Side chain edits in a minibinder against the ferric uptake regulation protein

The target was the ferric uptake regulation protein from Alphaproteobacteria.

Target sequence: MHSRGKMWQAEVLDILRRRHGPVSAYDVLETLRKTHKNISPTTIYRALSALTKSGQVHRVESLNAFIACQCERHQHASILSICEQCGSVEESVDPDLVKGLSSVICKSGFSPMRHVIEVLGTCGSCRTGKAQS

Starting binder sequence: MSEEEKRKLKILKAYERVLDKLFLFFVKIDDPEDEEFSKEEKKIIRKIIKKLAKFLFEINEKIIKPIYPDSYERNKKIIREFIEELEEAENN

The two are predicted to dock like this:
Amino acid sequence: MHSRGKMWQAEVLDILRRRHGPVSAYDVLETLRKTHKNISPTTIYRALSALTKSGQVHRVESLNAFIACQCERHQHASILSICEQCGSVEESVDPDLVKGLSSVICKSGFSPMRHVIEVLGTCGSCRTGKAQS
Amino acid sequence: MSEEEKRKLKILKAYERVLDKLFLFFVKIDDPEDEEFSKEEKKIIRKIIKKLAKFLFEINEKIIKPIYPDSYERNKKIIREFIEELEEAENN
Repeated sequence: MHSRGKMWQAEVLDILRRRHGPVSAYDVLETLRKTHKNISPTTIYRALSALTKSGQVHRVESLNAFIACQCERHQHASILSICEQCGSVEESVDPDLVKGLSSVICKSGFSPMRHVIEVLGTCGSCRTGKAQS
Repeated sequence: MSEEEKRKLKILKAYERVLDKLFLFFVKIDDPEDEEFSKEEKKIIRKIIKKLAKFLFEINEKIIKPIYPDSYERNKKIIREFIEELEEAENN
């Protein structure tokens, strides 16, 4: 029922917020099974799907993982900067960039509902360590 | 990380990506508020998902097990539990 789904959503969101980085569905399941031994995999995927639809969680496609949204005001226009070396993810929003995308996209009458932008690269920490060759 | 380890990791991630997309699609089909598909279409799609899950179970055995035994064991358990859930839903 709807109330049971909200309970699992809260538990999953709490796990994601405490991790400070992208978390696979497998790691979420493993974590929850420490306290809810018989929780099914489908329950986890349902919670992650609902949290993603509501914007409280972002699916990180390139890492096959999820990260908690770090800013409530920017639920529909997140830029995810993903380090290919260590897997760290930073979330940011630039309203001017979103406006620019909308001006290009909406010229044909397309009405965007959600934006997810993944930018792959190297984080500052890995860049400073990268010179060891 | 060696080049061999990087190659094995890429293969594992590709497999897990397919597996996660299958399970996320199941969750979509299983959602009573989903309006994209009719009840009859959802019944057929659930059968397709079950066949794919069983196929991915066999791929886990043949391809993932020799590369990443720990991930193989985790995948094996998760896929088996998903198939059991699909079969229980058929009986309701």

Nothing was measured in the laboratory: all structures and effects on binding were predicted by a model.

The first candidate made the edits K13E, R17K, L19Q and L24K in the starting binder, which was the initial baseline, meaning the best design so far. According to the prediction, it bound the target worse than the baseline and was set aside. In the binder's first helix, Q19 added a hydrogen bond to target Y26. K24 lay against target Y45, as the leucine had, but brought a positive charge close to target R59, and binder K21 lost its salt bridge to target E61. These charge effects may have outweighed the new bond.

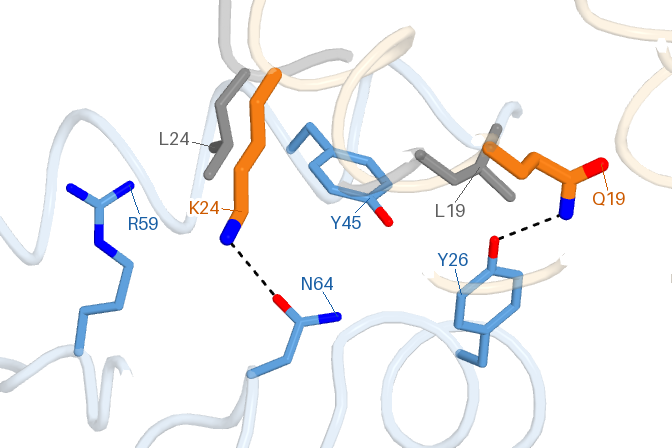
L24K and L19Q are shown with old side chains in gray, new ones in orange, and target Y26, Y45, R59 and N64 in blue. The close-ups each come from a single predicted structure, whose polar contacts are dashed; the text counts only contacts that most of the models share.

For the V27Q candidate, predicted affinity fell far below the baseline. The valine had rested against target Y45 and R46, whereas the glutamine version could not be placed reliably on the target. This suggested that the site suited a compact, nonpolar side chain better than a longer, polar one.

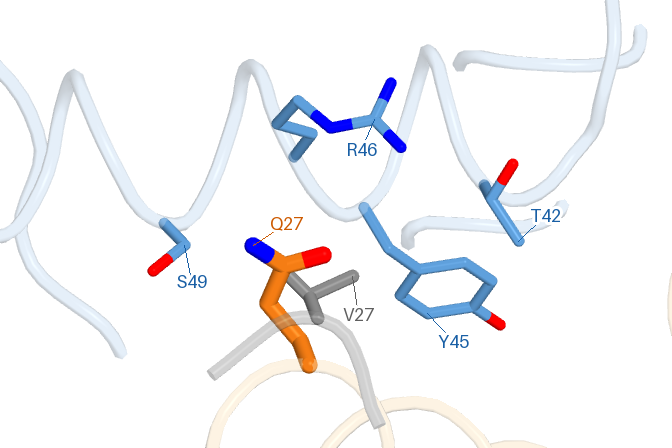
V27Q is shown with target T42, Y45, R46 and S49.

The candidate with F23Y, D30W, R74W and I78E was modelled as a far worse binder than the baseline. No dependable complex emerged, so only the old contacts offered clues. I78E put a charge where an isoleucine of the third helix had nestled among target Y26, L29 and P41, and D30W removed the acid paired with target R46. Either could have been costly.

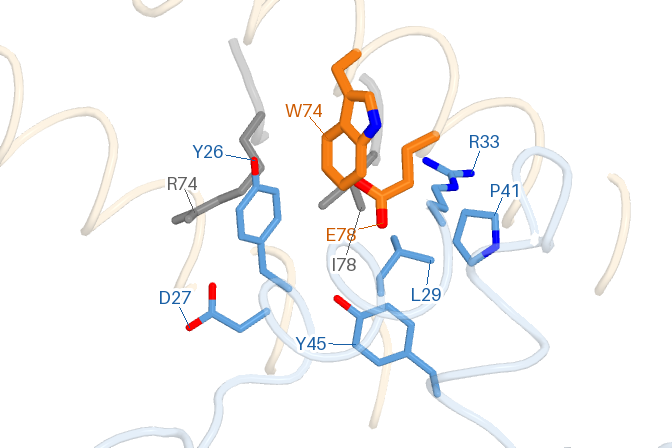
I78E and R74W are shown with target Y26, D27, L29, R33, P41 and Y45.

With K13N and N75Q, the binder was expected to bind about as tightly as the baseline, and neither edit was kept. Binder residue 13 lost only a glancing contact with target L63, and residue 75 grazed target Y26 with either amide. Both seemed too peripheral for these edits to matter.

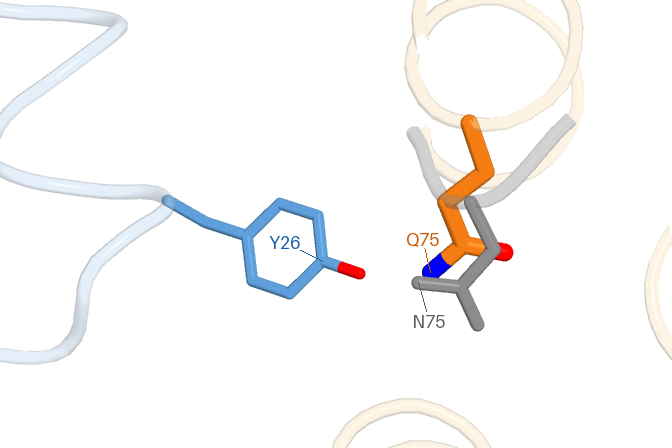
N75Q is shown beside target Y26.

The next candidate paired R17K with K77R and, according to the prediction, bound better than the baseline. Binder R17 had only brushed target E61, S62 and N64, whereas K17 settled against N64. Binder R77 made contact with target R33 despite their like charges, as the flat ends of two arginines can, and binder E16 gained a backbone hydrogen bond to target Y26. The two edits could not be credited separately, and both entered the baseline.

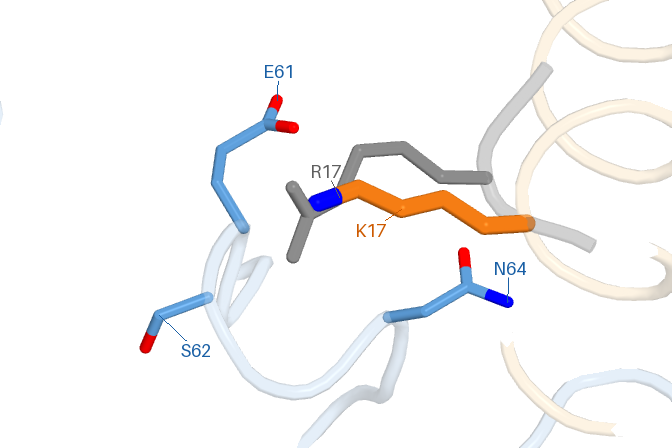
R17K is shown with target E61, S62 and N64.

For the F26N and E81F candidate, computed affinity fell steeply from the new baseline. Binder F26 had covered target T42, but the asparagine found no lasting partner. F81 lay against target R33 without the glutamate's salt bridge to it or its contact with target P41. The binder also sat differently on the target, perhaps because both contacting helices had lost an anchor.

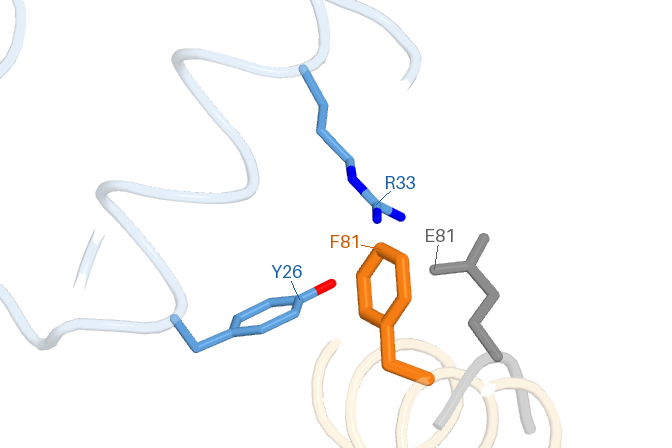
E81F is shown with target Y26 and R33, with the old binder laid onto the new pose.

The F23L candidate was predicted to be a better binder than the baseline, and the edit was carried forward. Both side chains lay against target Y45, so the contacts alone did not explain the gain. Leucine may have fitted beside the tyrosine more comfortably than a rigid ring while remaining just as suited to a nonpolar site.

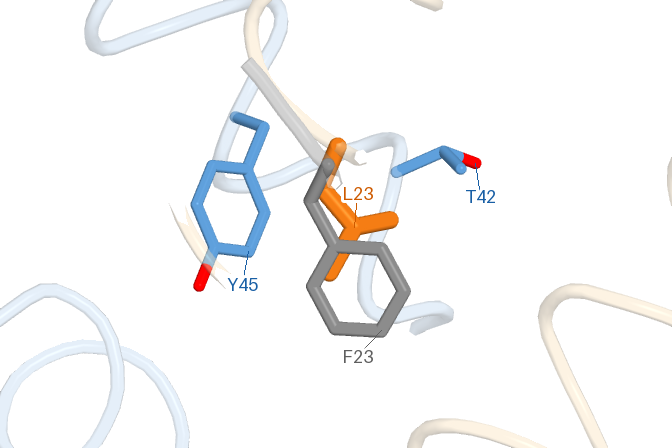
F23L is shown with target T42 and Y45.

With L23N, I29V, F57E and R77K, the binder was expected to bind less tightly than the baseline. N23 still met target Y45, but with a polar amide. K77 remained near the positive charge of target R33 while losing the arginine's packing there and its hydrogen bond to the backbone of target K37. Binder E16 and L19 also lost interactions with target Y26. Binder residues 29 and 57 had no regular target partner, although their edits could have affected the fold.

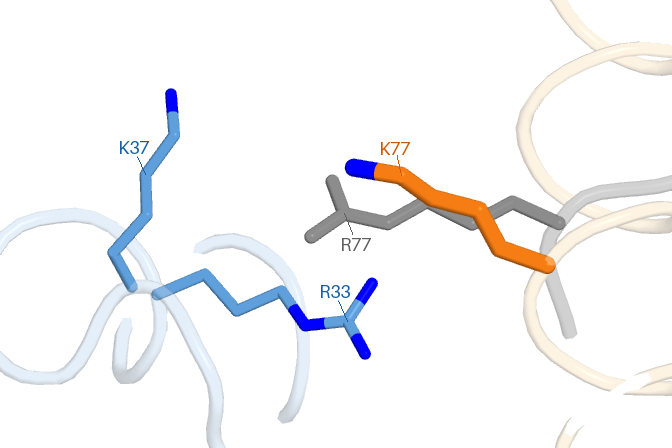
R77K is shown with target R33 and K37.

According to the prediction, the L24E and R77I candidate bound worse than the baseline. E24 formed a salt bridge with target R59 and stayed against Y45, but gave up the leucine's contact with target F66. I77 hardly reached target R33, and its side chain could not donate a hydrogen bond to target K37. The new salt bridge apparently did not repay these losses.

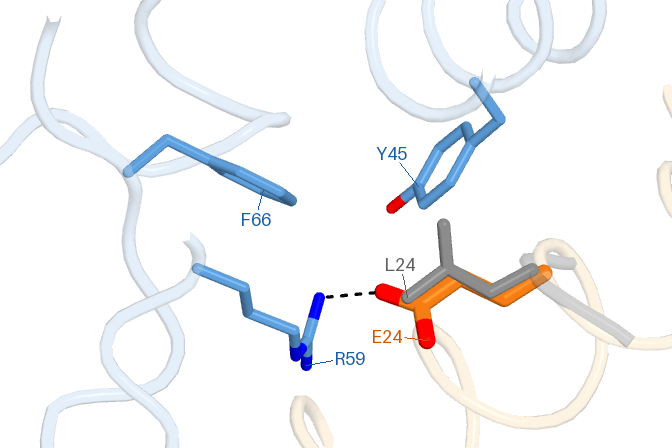
L24E is shown with target Y45, R59 and F66.

For the candidate with K17R, F26V, D30W and F82W, predicted affinity dropped far below the baseline. R17 gained hydrogen bonds to the backbone of target E61 and S62. However, binder V26 no longer reached target T42, binder W82 only skimmed it, and binder W30 could not replace the salt bridge to target R46. A loosened hold on that target helix was a plausible cause.

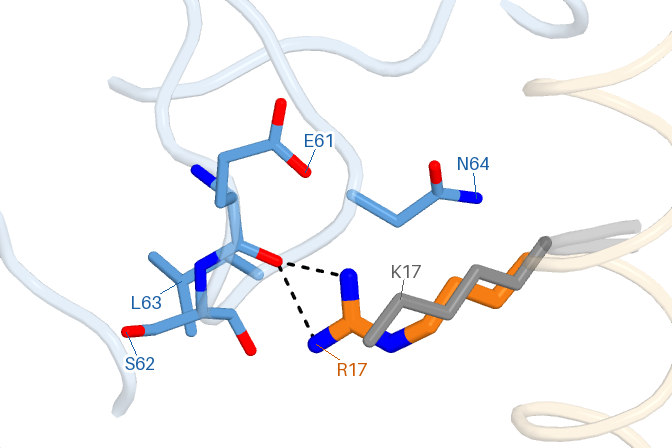
K17R is shown with target E61, S62, L63 and N64.

The candidate combining K17E, D20E, V27P and E81Q was computed to be a much worse binder than the baseline. Binder D20 had hydrogen bonded to target Y26, Y45 and N64, while the longer glutamate merely leaned on Y26. Q81 reduced the salt bridge with target R33 to a hydrogen bond, and E17 scarcely touched target N64. P27 preserved the valine's contacts, but proline lacks the backbone hydrogen that helices use for bonding and may have strained the first helix.

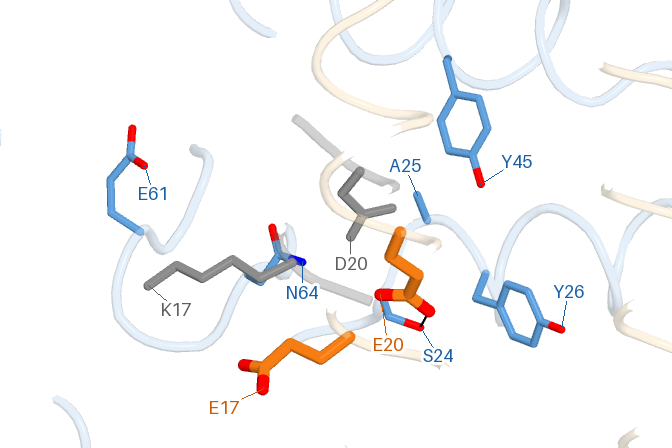
D20E and K17E are shown with target S24, A25, Y26, Y45, E61 and N64.

With L24Y, N75Q, E81K and F82W, the binder was expected to bind far less tightly than the baseline. Y24 added contact with target R59, and Q75 remained marginal. K81, however, put a positive charge where an acid had paired with target R33, and neighboring binder R77 lost its hold on target R33 and K37. W82 again made little contact with target T42. The trouble seemed to lie mainly along the third helix.

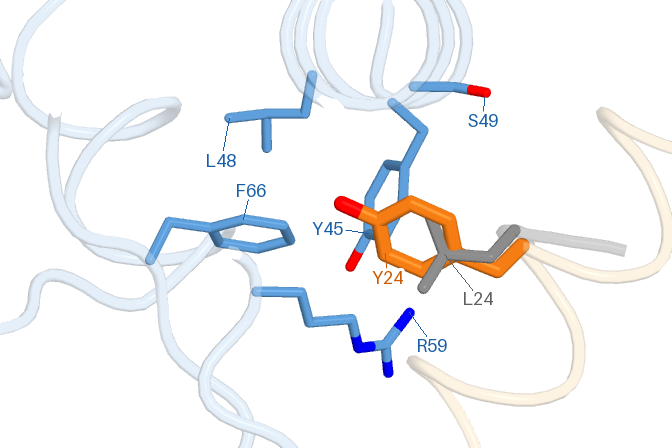
L24Y is shown with target Y45, L48, S49, R59 and F66.

According to the prediction, the K13R candidate bound about the same as the baseline, which stayed unchanged. Neither side chain engaged the target consistently, so exchanging one positive residue for another had little to act on.

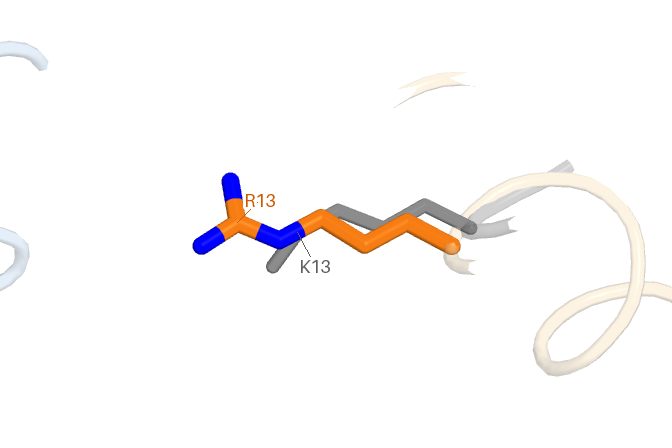
K13R is shown with no target residue near enough to be drawn.

For the candidate with D20S, F26Y, K28E and S71K, computed affinity rose above the baseline, and all four edits were adopted. S20 kept the hydrogen bonds to target Y26 and Y45 but let go of N64. The binder's new Y26 lay on target T42 as the phenylalanine had, and binder V27 now reached T42 too. E28 lightly touched the oppositely charged target K53, while K71 stayed out of the interface. A neutral residue at position 20 may have been easier to bury than aspartate, but no edit was isolated.

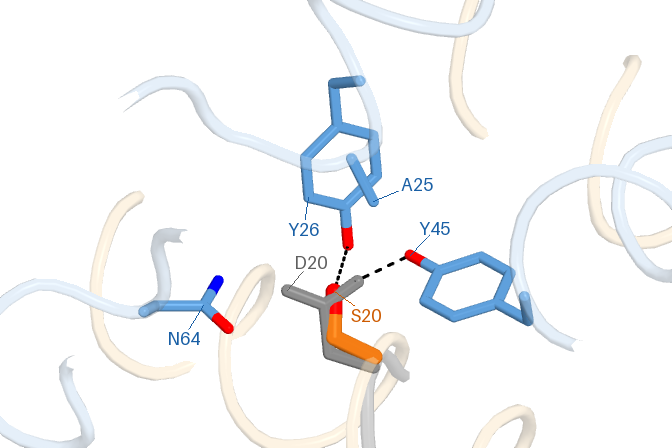
D20S is shown with target A25, Y26, Y45 and N64.

The candidate with binder edits L23K and Y26H was predicted to be a far worse binder than this baseline, and its position on the target was uncertain. The replaced residues had covered target Y45 and T42. Burying a lysine's charge could have been costly, as could offering the threonine a smaller, more polar ring.

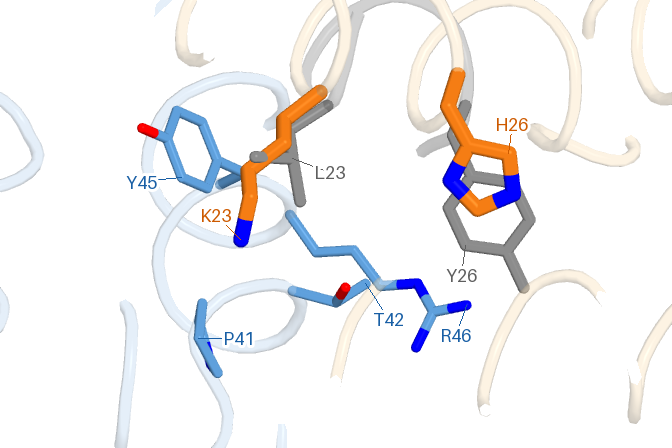
Binder edits L23K and Y26H are shown with target P41, T42, Y45 and R46.

With L23A alone, the binder was expected to bind less tightly than the baseline. Alanine still touched target Y45, but its methyl group offered less nonpolar surface. Since leucine had also outperformed phenylalanine, the site appeared to prefer a hydrophobic side chain of intermediate size.

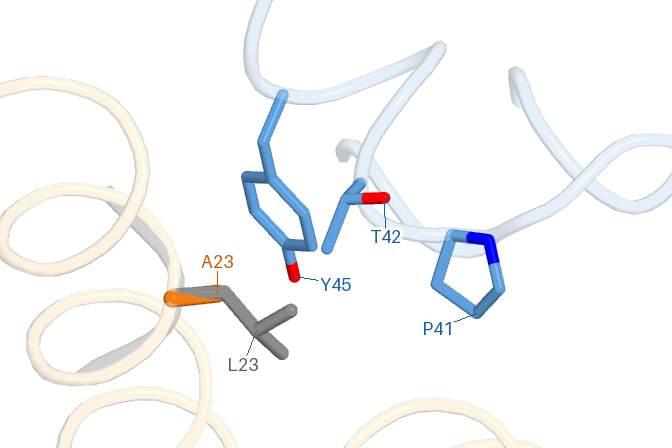
L23A is shown with target P41, T42 and Y45.

According to the prediction, the K17R and L23P candidate bound far worse than the baseline. The edited residues kept their respective partners, target N64 and Y45. Elsewhere, though, binder S20 lost its hydrogen bonds to the target tyrosines, and binder E85 lost its salt bridge to target R46. Such scattered changes suggested that proline had distorted the first helix and shifted the interface.

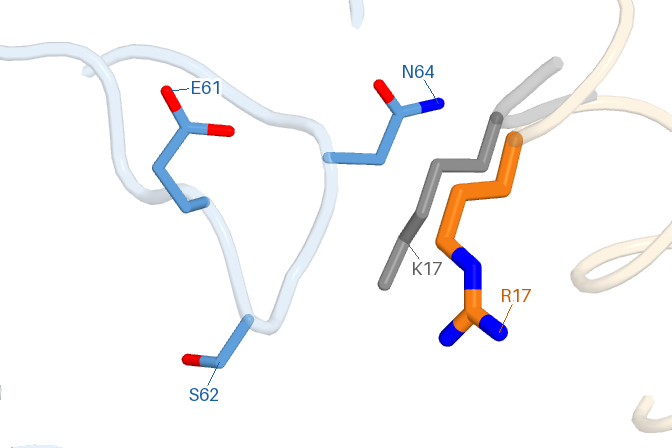
K17R is shown with target E61, S62 and N64.

For the candidate with E28A, D31N, I78L and E85R, predicted affinity fell sharply from the baseline. The first two edits removed acids near target K53, including the salt bridge from the binder's loop residue D31. L78 no longer reached target L29. R85 lost the glutamate's hydrogen bond to target T42 and its salt bridge to target R46. New bonds from binder R74 to target D27 and from binder N75 to target Y26 apparently could not compensate.

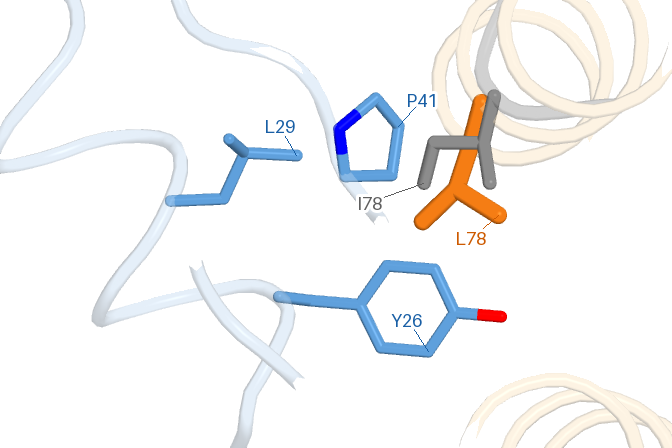
I78L is shown with target Y26, L29 and P41.

The S20A candidate was modelled as about as good a binder as the baseline, so serine stayed. Alanine remained against target Y45 without the hydrogen bonds to target Y26 and Y45. Those bonds therefore seemed to add little, perhaps because a hydroxyl must give up bonds to water to form them. Small size may have mattered more.

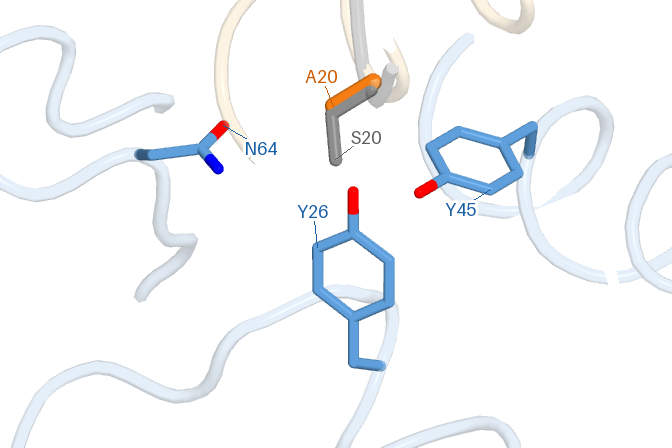
S20A is shown with target Y26, Y45 and N64.

The best design overall carried R17K, D20S, F23L, F26Y, K28E, S71K and K77R. It was predicted to bind far better than the starting binder, with a confidently modelled interface.

Final binder sequence: MSEEEKRKLKILKAYEKVLSKLLLFYVEIDDPEDEEFSKEEKKIIRKIIKKLAKFLFEINEKIIKPIYPDKYERNKRIIREFIEELEEAENN

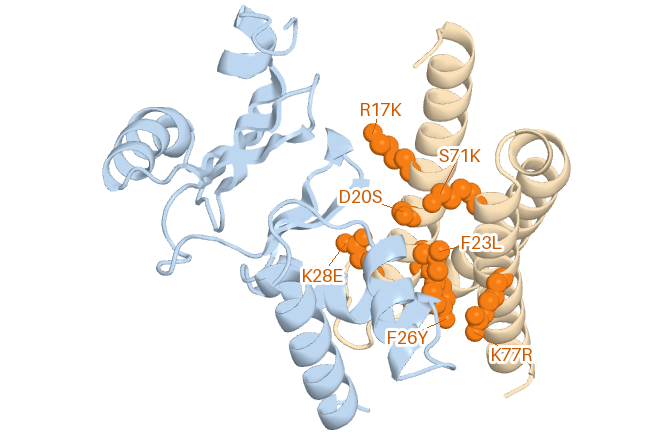
The final complex is shown with the target in pale blue, the binder in pale orange, and side chains that differ from the start as orange spheres.

The predictions favored a binder whose first and third helices covered target Y26, P41, T42 and Y45 with mostly nonpolar side chains. On the binder, single edits supported a medium-sized leucine at 23 and a compact valine at 27, while either serine or alanine served at 20. Combined edits pointed, less directly, to leucines at 19 and 24, isoleucine at 78, phenylalanine at 82, and phenylalanine or tyrosine at 26.

Around that center, the predictions favored acids facing the target's positive residues: binder D30 and E85 for target R46, binder D31 for target K53, and binder E81 for target R33. Binder K17 and R77 were favored as a pair, while positions 13 and 75 tolerated mild edits. The designs predicted to bind worse suggested avoiding charges or amides at the nonpolar positions, proline in the first helix, tryptophan at 30 or 82, and the removal or reversal of the paired acids, even when a new hydrogen bond or salt bridge appeared elsewhere.